# Shaping a minibinder against a DUF1828 protein

The target is a DUF1828 domain-containing protein from an unclassified Enterococcus: MNRRKKIEELKHSFSDEKKFVDTGYYRIRTLDEQSIEMAYLVAGSCGETIVHPQITILFDEHKTIGITLIDMLASPPKFLHRDLTNEQEIDLELDALIEKFSHAAIIIKKQN

The starting design is an 89-residue minibinder: MSREEELIEEFLEELEKEGFIKSEEERRKMKDFLERLVNFLKGFKLKELREDVVGEVAEYMFMKFGKSAEGEFRRFYEEIEEVIEEELQ

Here is the predicted structure of the unmutated complex.
């Protein structure tokens, strides 16, 4: 199953309001007609939530790719704009994040 | 020296003055972080998206150094935002 189909299925379980599942929070925001943001967040010591990571995803006719990555739990925090030097890293992180969401979605469906 | 570099140096000087940076190594790491942050922000065409990132970094500054550092960072960003907007013109 390709990224686009996996993400479309995940939109049935997650929304722009973060949802706690098992260990942390999951959020999907639609940014515009061709892009979304997916984030996994953990609780910080002061009650804040910390993105780990947040990835902006661009849909085009031929591929679904990560274009930005933010990881505020990294030390120092990590910021990536997709380019030729980091595209493999962003796509690896995107696939890992999609898998994390997929596991969380299974948990949600079993609880319903 | 570019306007961005001037602003980064000014912010670093404030952090040093307040005691948040105590060594040349810490200064170099913070300078590198700020340079990467500014370059990252310049990749966004919409101010709204830049402001979202800045909110995350402001929280990081607060958690690492405290409220004074967060305030100095937000002031730094306001000036950086003007530079970014001019470049997008």
């Amino acid at each position: 199953m390709n990224r686009r189909k996996k993400i479309e299925e995940l939109k049935h379980s997650f929304s722009d309001e973060k949802k706690f599942v098992d260990t942390g929070y999951y959020r999907i925001r639609t940014l515009d007609e061709q892009s979304i943001e997916m984030a996994y967040l953990v609780a910080g010591s002061c009650g804040e939530t910390i993105v780990h990571p947040q990835i902006t995803i661009l849909f085009d006719e031929h591929k679904t790719i990560g274009i930005t990555l933010i990881d505020m739990l990294a030390s120092p925090p990590k910021f990536l704009h997709r380019d030729l030097t980091n595209e493999q890293e962003i796509d690896l992180e995107l696939d890992a994040l999609i898998e994390k969401f997929s596991h969380a979605a299974i948990i949600i469906k079993k609880q319903n | 020296m570019s306007r961005e570099e001037e602003l980064i140096e000014e912010f670093l000087e404030e952090l040093e003055k307040e005691g948040f940076i105590k060594s040349e190594e810490e200064r170099r790491k913070m300078k590198d972080f700020l340079e990467r942050l500014v370059n990252f922000l310049k990749g966004f065409k919409l101010k709204e998206l830049r402001e979202d990132v800045v909110g995350e970094v402001a929280e990081y500054m607060f958690m690492k150094f405290g409220k004074s550092a967060e305030g100095e960072f937000r002031r730094f960003y306001e000036e950086i935002e003007e530079v970014i907007e001019e470049e997008l013109q």

The site consists mostly of target strands. The binder's helix 2 lies against Thr68, Ile70, Phe79, Leu80, His81 and the loop prolines Pro76 and Pro77. Its helix 3 reaches across target Met72 toward Cys46 and Glu48.

All structures and binding effects here are computed, not measured. Each mutant is built on the best design so far, called the reference, and its substitutions carry forward only if it improves on that design.

## 1. Glu56→Lys and Val57→Gln

On helix 3, Glu56 rests against target Met72 and Val57 against Phe79. With the starting design as the baseline, the pair lowers predicted affinity. No reliable pose emerges, though a polar glutamine may be a poor partner for the aromatic ring.

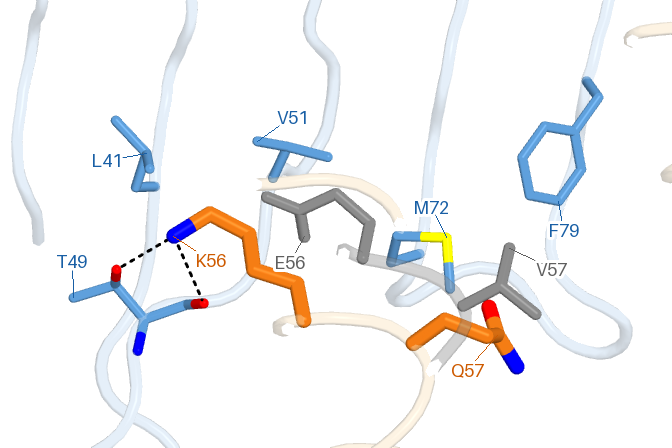
Glu56→Lys and Val57→Gln, with old side chains gray, new ones orange, and target residues including Met72 and Phe79 blue. Each close-up shows one of several predicted models, with close polar atoms joined by dashes; the description keeps to bonds found in a majority of the models.

## 2. Phe40→Tyr and Val57→Thr

Phe40, on helix 2, nestles among target Thr68, Ile70, Phe79, Leu80 and His81, and its backbone hydrogen-bonds to His81. Val57 also touches Phe79. Of reference and mutant, the better predicted binder is the reference. The mutant's placement is uncertain; both substitutions add hydroxyls, which may be costly to bury.

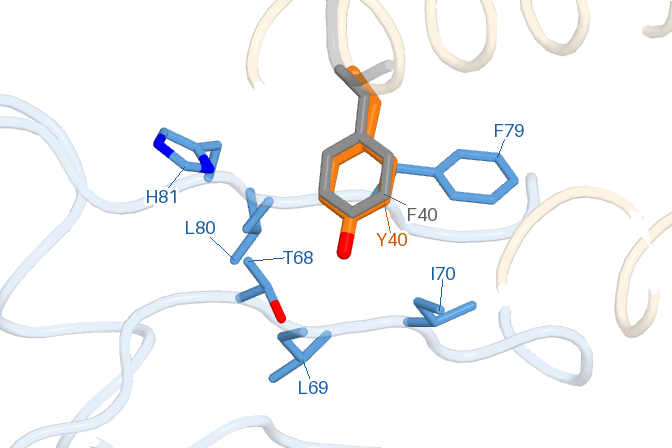
Phe40→Tyr beside target Thr68, Ile70, Phe79 and His81.

## 3. Phe40→Tyr and Glu56→Arg

The same tyrosine now accompanies a charge reversal at Glu56, which touches target Met72. Carrying both, the binder is impaired in predicted binding. Without a dependable pose, neither substitution can be singled out.

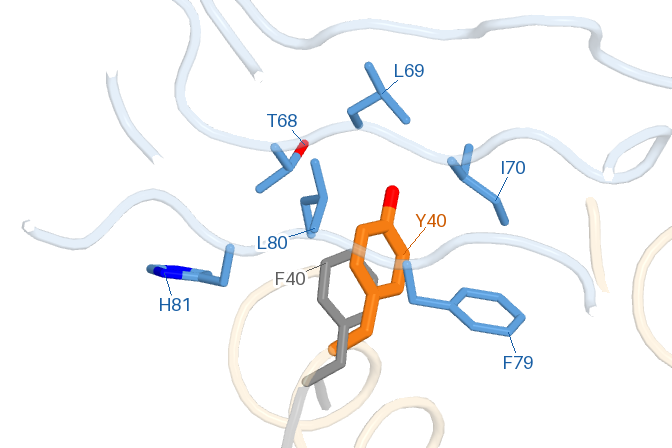
Phe40→Tyr with target Ile70, Phe79 and Leu80.

## 4. Glu59→Asp and Met63→Ser

On helix 3, Glu59 sits close to the like charge of target Glu48, while Met63 touches Cys46 and Glu48. The mutant is predicted to outbind the reference by a wide margin, and both substitutions carry forward.

Ser63 hydrogen-bonds to target Glu48 and touches Ile50. The shorter Asp59 still meets Glu48, without the close approach of charges. Elsewhere, binder Arg36 gains a hydrogen bond to the backbone of target Pro77. Less repulsion and better polar pairing probably help, though their shares are unknown.

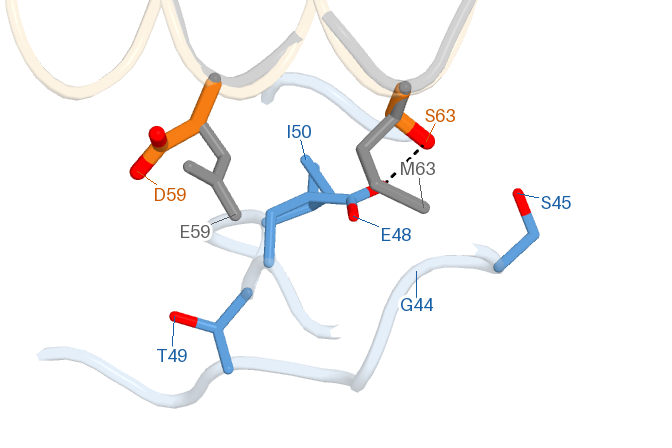
Met63→Ser and Glu59→Asp near target Ser45, Glu48 and Ile50, with the old binder overlaid on the new pose.

## 5. Leu37→Arg and Tyr60→Trp

Leu37, on helix 2, leans on target Phe79, and Tyr60, on helix 3, on Met72 and Pro77. This mutant is predicted to bind far less tightly than the reference. Its pose is unresolved, but a buried charge or an oversized ring could disrupt this nonpolar patch.

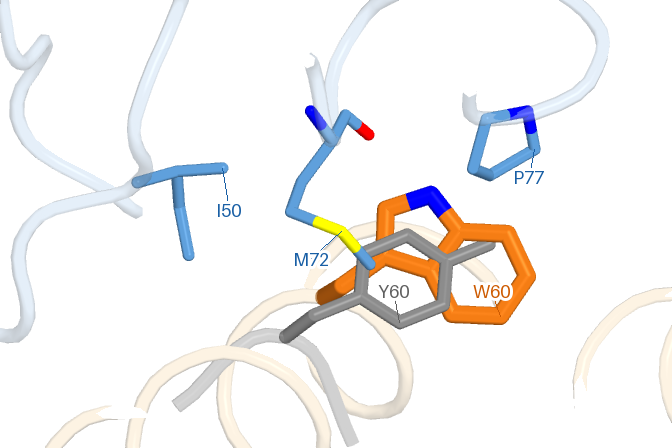
Tyr60→Trp overlaid on the earlier pose, near target Ile50, Met72 and Pro77.

## 6. Arg36→Trp and Asp59→His

Arg36, on helix 2, touches target Pro76 and hydrogen-bonds to the Pro77 backbone; Asp59 meets Glu48. With these substitutions, predicted binding weakens sharply. There is no trustworthy pose to explain why.

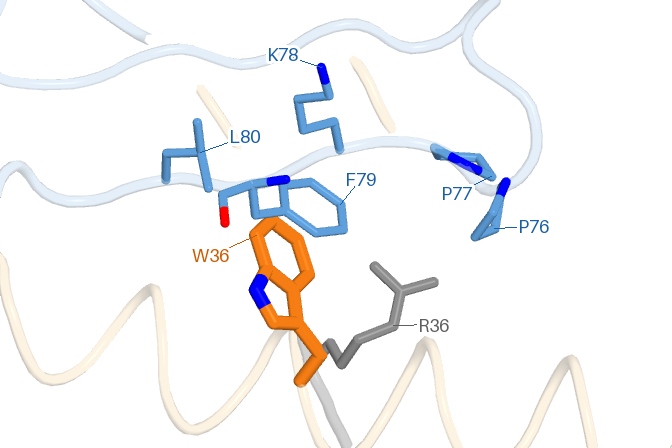
Arg36→Trp overlaid on the earlier pose, near target Pro76, Pro77 and Phe79.

## 7. Gly43→His and Phe62→Arg

Gly43, on helix 2, grazes target His81, while Phe62, on helix 3, covers Cys46 and Glu48. Against the reference, the pair greatly lowers predicted affinity.

His43 now contacts target His81, binder Phe44 loses that contact, and Arg62 keeps only Cys46. Binder Asp52 also loses a hydrogen bond to target Gln54. The histidine may displace Phe44, although its effect is not isolated.

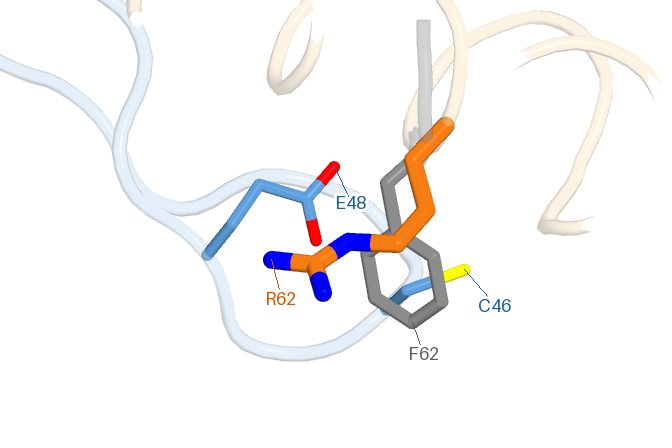
Phe62→Arg beside target Cys46 and Glu48.

## 8. Phe33→Met and Phe62→Leu

Phe33, on helix 2, touches target Met72, Pro77 and Phe79; Phe62 covers Cys46 and Glu48. Of the two designs, the better predicted binder is the mutant, which becomes the reference.

Met33 retains Pro77 and Phe79, and Leu62 keeps its predecessor's partners. Binder Ser63 gains hydrogen bonding to target Ser45, while Arg36 loses its bond to target Pro77 and Asp52 its salt bridge to target Arg29. Slimmer side chains may let helix 3 settle against the target loop.

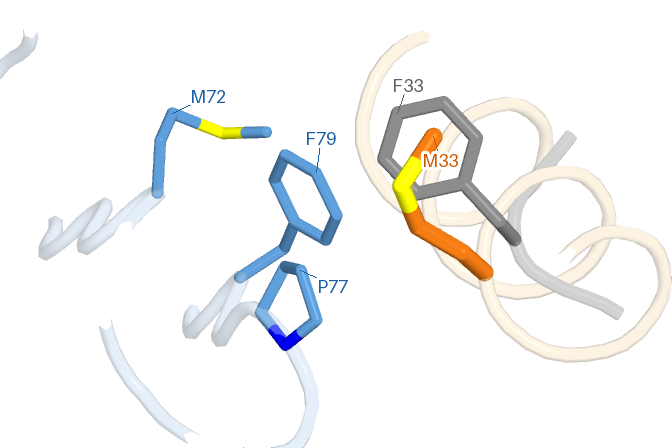
Phe33→Met beside target Met72, Pro77 and Phe79.

## 9. Tyr60→Asn and Ser63→Tyr

Tyr60 rests on target Met72, and Ser63 hydrogen-bonds to Ser45 and Glu48. Carrying these substitutions, the binder is severely impaired in predicted binding.

Asn60 bonds to the backbone of target Val51, but Tyr63 makes none of serine's hydrogen bonds, and binder Val57 leaves target Met72 and Phe79. Those losses probably outweigh the new bond.

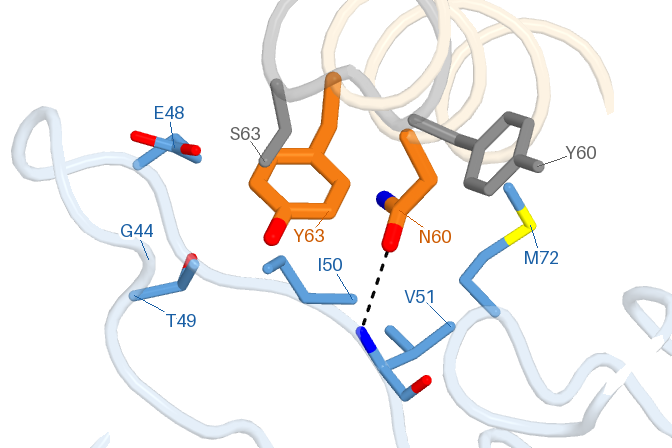
Ser63→Tyr and Tyr60→Asn near target Glu48, Val51 and Met72, with the old binder overlaid on the new pose.

## 10. Phe40→Val and Tyr60→Thr

Phe40 spans the target strands bearing Ile70 and His81, while Tyr60 touches Met72. The mutant is expected to underperform the reference badly. Thr60 retains Met72, but Val40 reaches only target Thr68 and Phe79 and loses the backbone hydrogen bond. Valine seems too small for this surface.

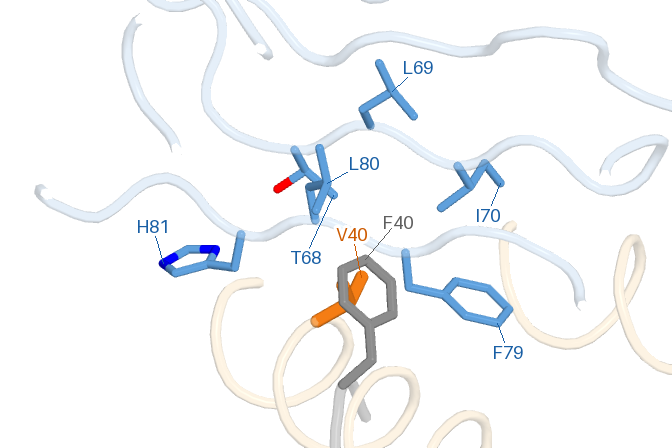
Phe40→Val with target Thr68, Ile70, Phe79 and His81.

## 11. Glu56→Asn and Leu62→Val

In this reference, Glu56 forms a salt bridge with target Arg27 and touches Val51; Leu62 meets Cys46 and Glu48. The mutant is predicted to bind about as tightly as the reference, which stays.

Asn56 keeps only Val51, and Val62 only Cys46. The salt bridge may be dispensable, or new bonds from binder Asp52 to target Arg29 and Gln54 may compensate.

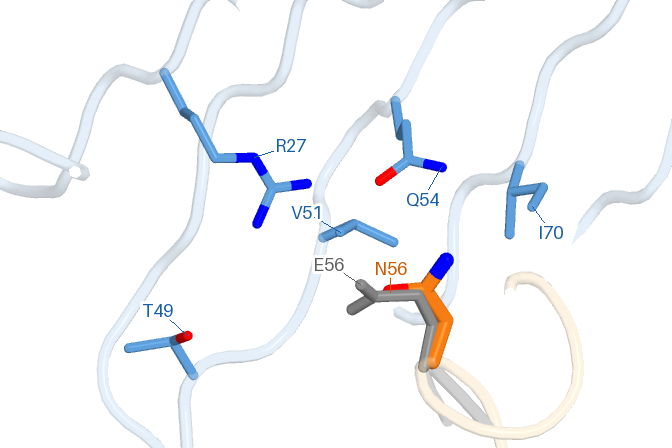
Glu56→Asn near target Arg27, Val51 and Gln54.

## 12. Phe40→Ser and Asp59→Asn

Phe40 fills the patch around target Phe79, and Asp59 touches Glu48. With this pair, modelled binding weakens greatly. No clear pose results, but serine plausibly leaves the ring's space unfilled.

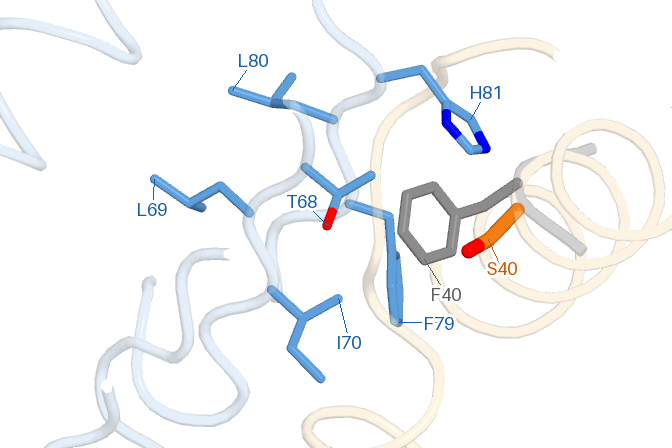
Phe40→Ser overlaid on the earlier pose, near target Ile70, Phe79 and His81.

## 13. Arg36→Glu and Leu62→Lys

Arg36 now only brushes target Pro76 and Phe79, while Leu62 lies on Cys46 and Glu48. The substitutions keep predicted affinity at baseline. Glu36 remains peripheral and Lys62 preserves leucine's contacts, suggesting that both positions can accommodate a change of charge.

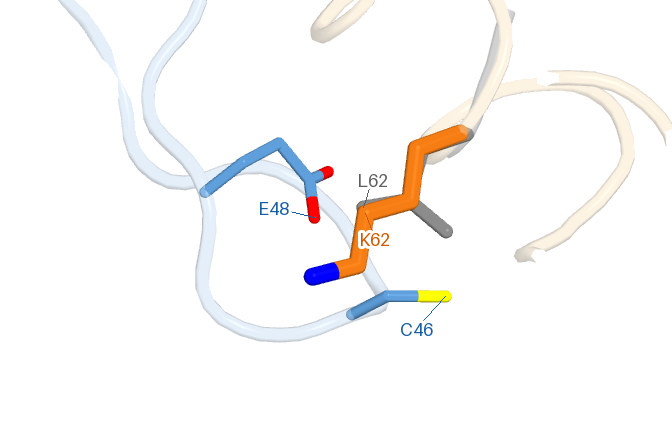
Leu62→Lys beside target Cys46 and Glu48.

## 14. Leu37→Phe and Leu62→Ile

Leu37 contacts target Phe79, and Leu62 contacts Cys46 and Glu48. Between reference and mutant, neither is the better predicted binder. Both replacements keep those partners, as one might expect of hydrophobic exchanges.

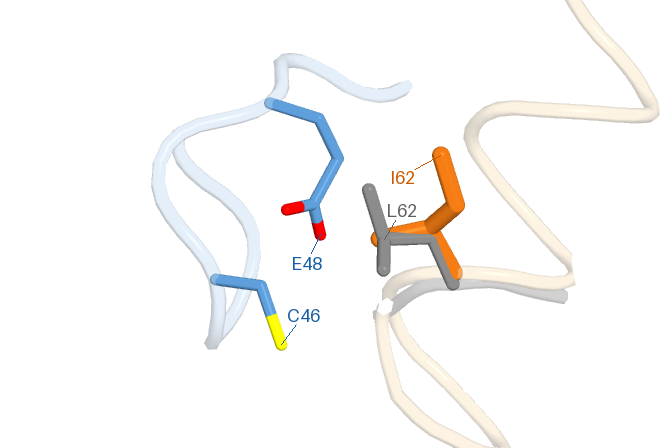
Leu62→Ile beside target Cys46 and Glu48.

## 15. Phe40→Thr and Ser63→Ala

Phe40 sits among target Ile70, Phe79 and their neighbours, while Ser63 bonds to Ser45 and Glu48. Carrying both substitutions, the binder is heavily impaired in computed binding.

Thr40 retains only Phe79, Ala63 scarcely reaches Glu48, and the pose shifts. The likely cause is that two separate attachment points loosen together.

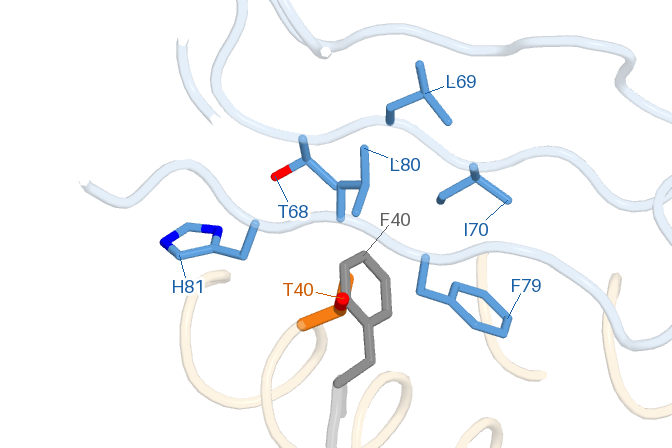
Phe40→Thr with target Thr68, Ile70, Phe79 and His81.

## 16. Asp59→Phe and Leu62→Ile

Both original residues touch target Glu48, and Leu62 also meets Cys46. The mutant is predicted to match the reference. Phe59 lies against Glu48, while Ile62 keeps only Cys46. Position 59 apparently needs neither a negative charge nor a small side chain.

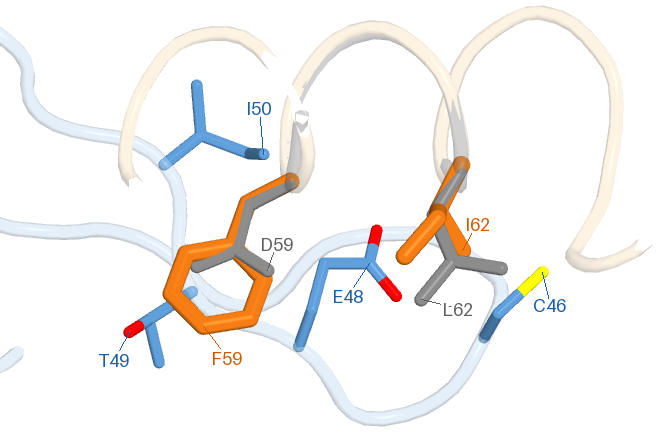
Asp59→Phe and Leu62→Ile near target Cys46, Glu48 and Ile50.

## 17. Phe40→Leu and Phe44→Lys

Phe44, in the loop after helix 2, shares target Thr68 and His81 with Phe40. This mutant is expected to bind much less tightly than the reference.

Leu40 holds only target Thr68 and Phe79, and Lys44 merely skims target Thr56 and Thr68. Broad aromatic faces probably cover these strands better, though either substitution could dominate the loss.

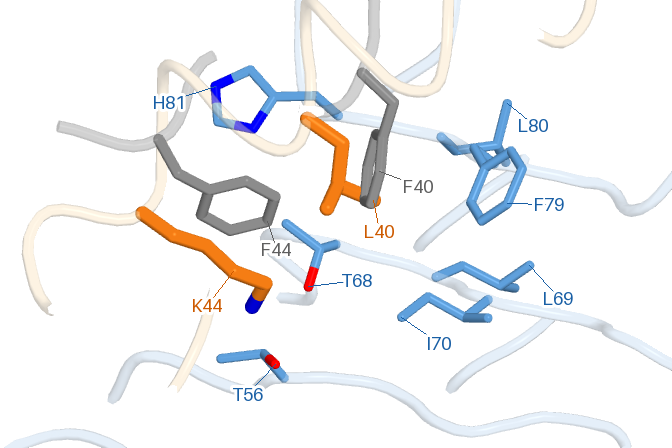
Phe40→Leu and Phe44→Lys near target Thr56, Thr68, Phe79 and His81.

## 18. Phe40→Tyr and Glu56→Leu

Phe40 occupies the patch around target Thr68 and His81, and Glu56 pairs with Arg27. With these substitutions, predicted binding weakens.

Tyr40 keeps most of the packing but loses Thr68 and the hydrogen bond to His81. Leu56 trades the salt bridge for contact with target Ile70. The hydroxyl may disturb the ring's fit, although tyrosine is never tested alone.

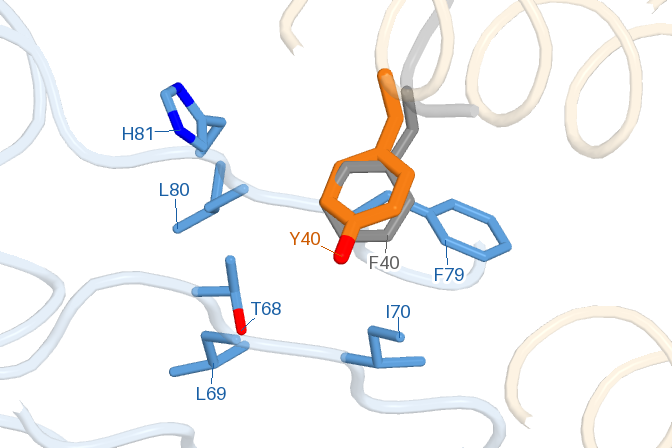
Phe40→Tyr among target Thr68, Ile70, Phe79 and His81.

## 19. Phe44→His and Ser63→Thr

Phe44 touches target Thr68 and His81; Ser63 engages Ser45, Glu48 and Ile50. Relative to the reference, the pair lowers predicted affinity steeply.

His44 keeps only Thr68, binder Phe40 loses its backbone hydrogen bond, and Thr63 makes no lasting target contact. Threonine still has a hydroxyl, so its extra methyl may prevent serine's close fit.

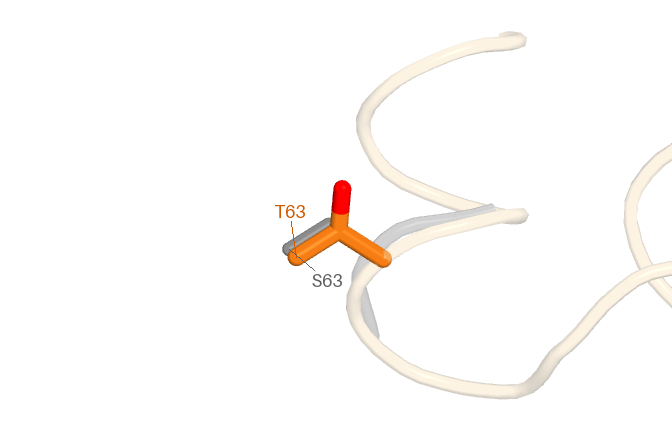
Ser63→Thr, with the old binder overlaid on the new pose and no target residue near enough to draw.

## What this target wants

The best design overall is mutant 8, predicted to bind far better than the start and modelled with a confident interface. It carries Phe33→Met, Glu59→Asp, Phe62→Leu and Met63→Ser: MSREEELIEEFLEELEKEGFIKSEEERRKMKDMLERLVNFLKGFKLKELREDVVGEVADYMLSKFGKSAEGEFRRFYEEIEEVIEEELQ

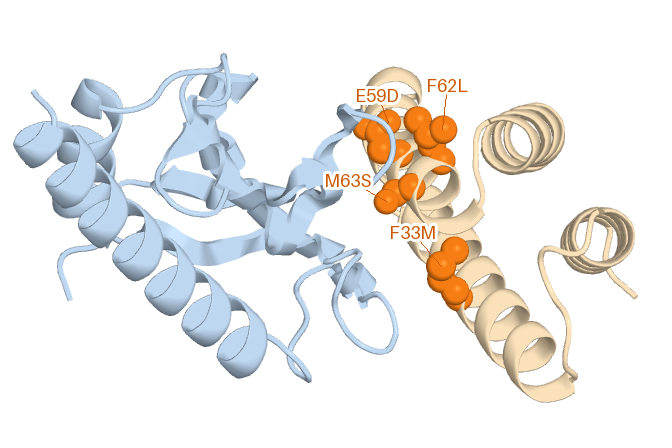
The final complex, with the target pale blue, the binder pale orange and side chains that differ from the start as orange spheres.

Because substitutions come in pairs, preferences at single positions are inferences. The predictions favor two anchors on the binder. One is Phe40, supported by Phe44, on the target strands bearing Thr68, Ile70, Phe79 and His81. The other is Ser63, small and able to hydrogen-bond with target Ser45 and Glu48. Every mutant that replaces one of these residues fares worse, even with a close relative such as tyrosine at 40 or threonine at 63.

Between the anchors, the predictions favor largely nonpolar packing from binder Met33, Leu37, Val57 and Tyr60 over target Met72, Pro77 and Phe79. Other binder positions offer more freedom: 62 accepts leucine, isoleucine, valine or lysine, 59 aspartate or phenylalanine, and 56 glutamate or asparagine.

The predictions argue against shrinking Phe40, enlarging Ser63, putting polar or charged side chains at binder positions 37 and 57, or holding a negative charge close to target Glu48.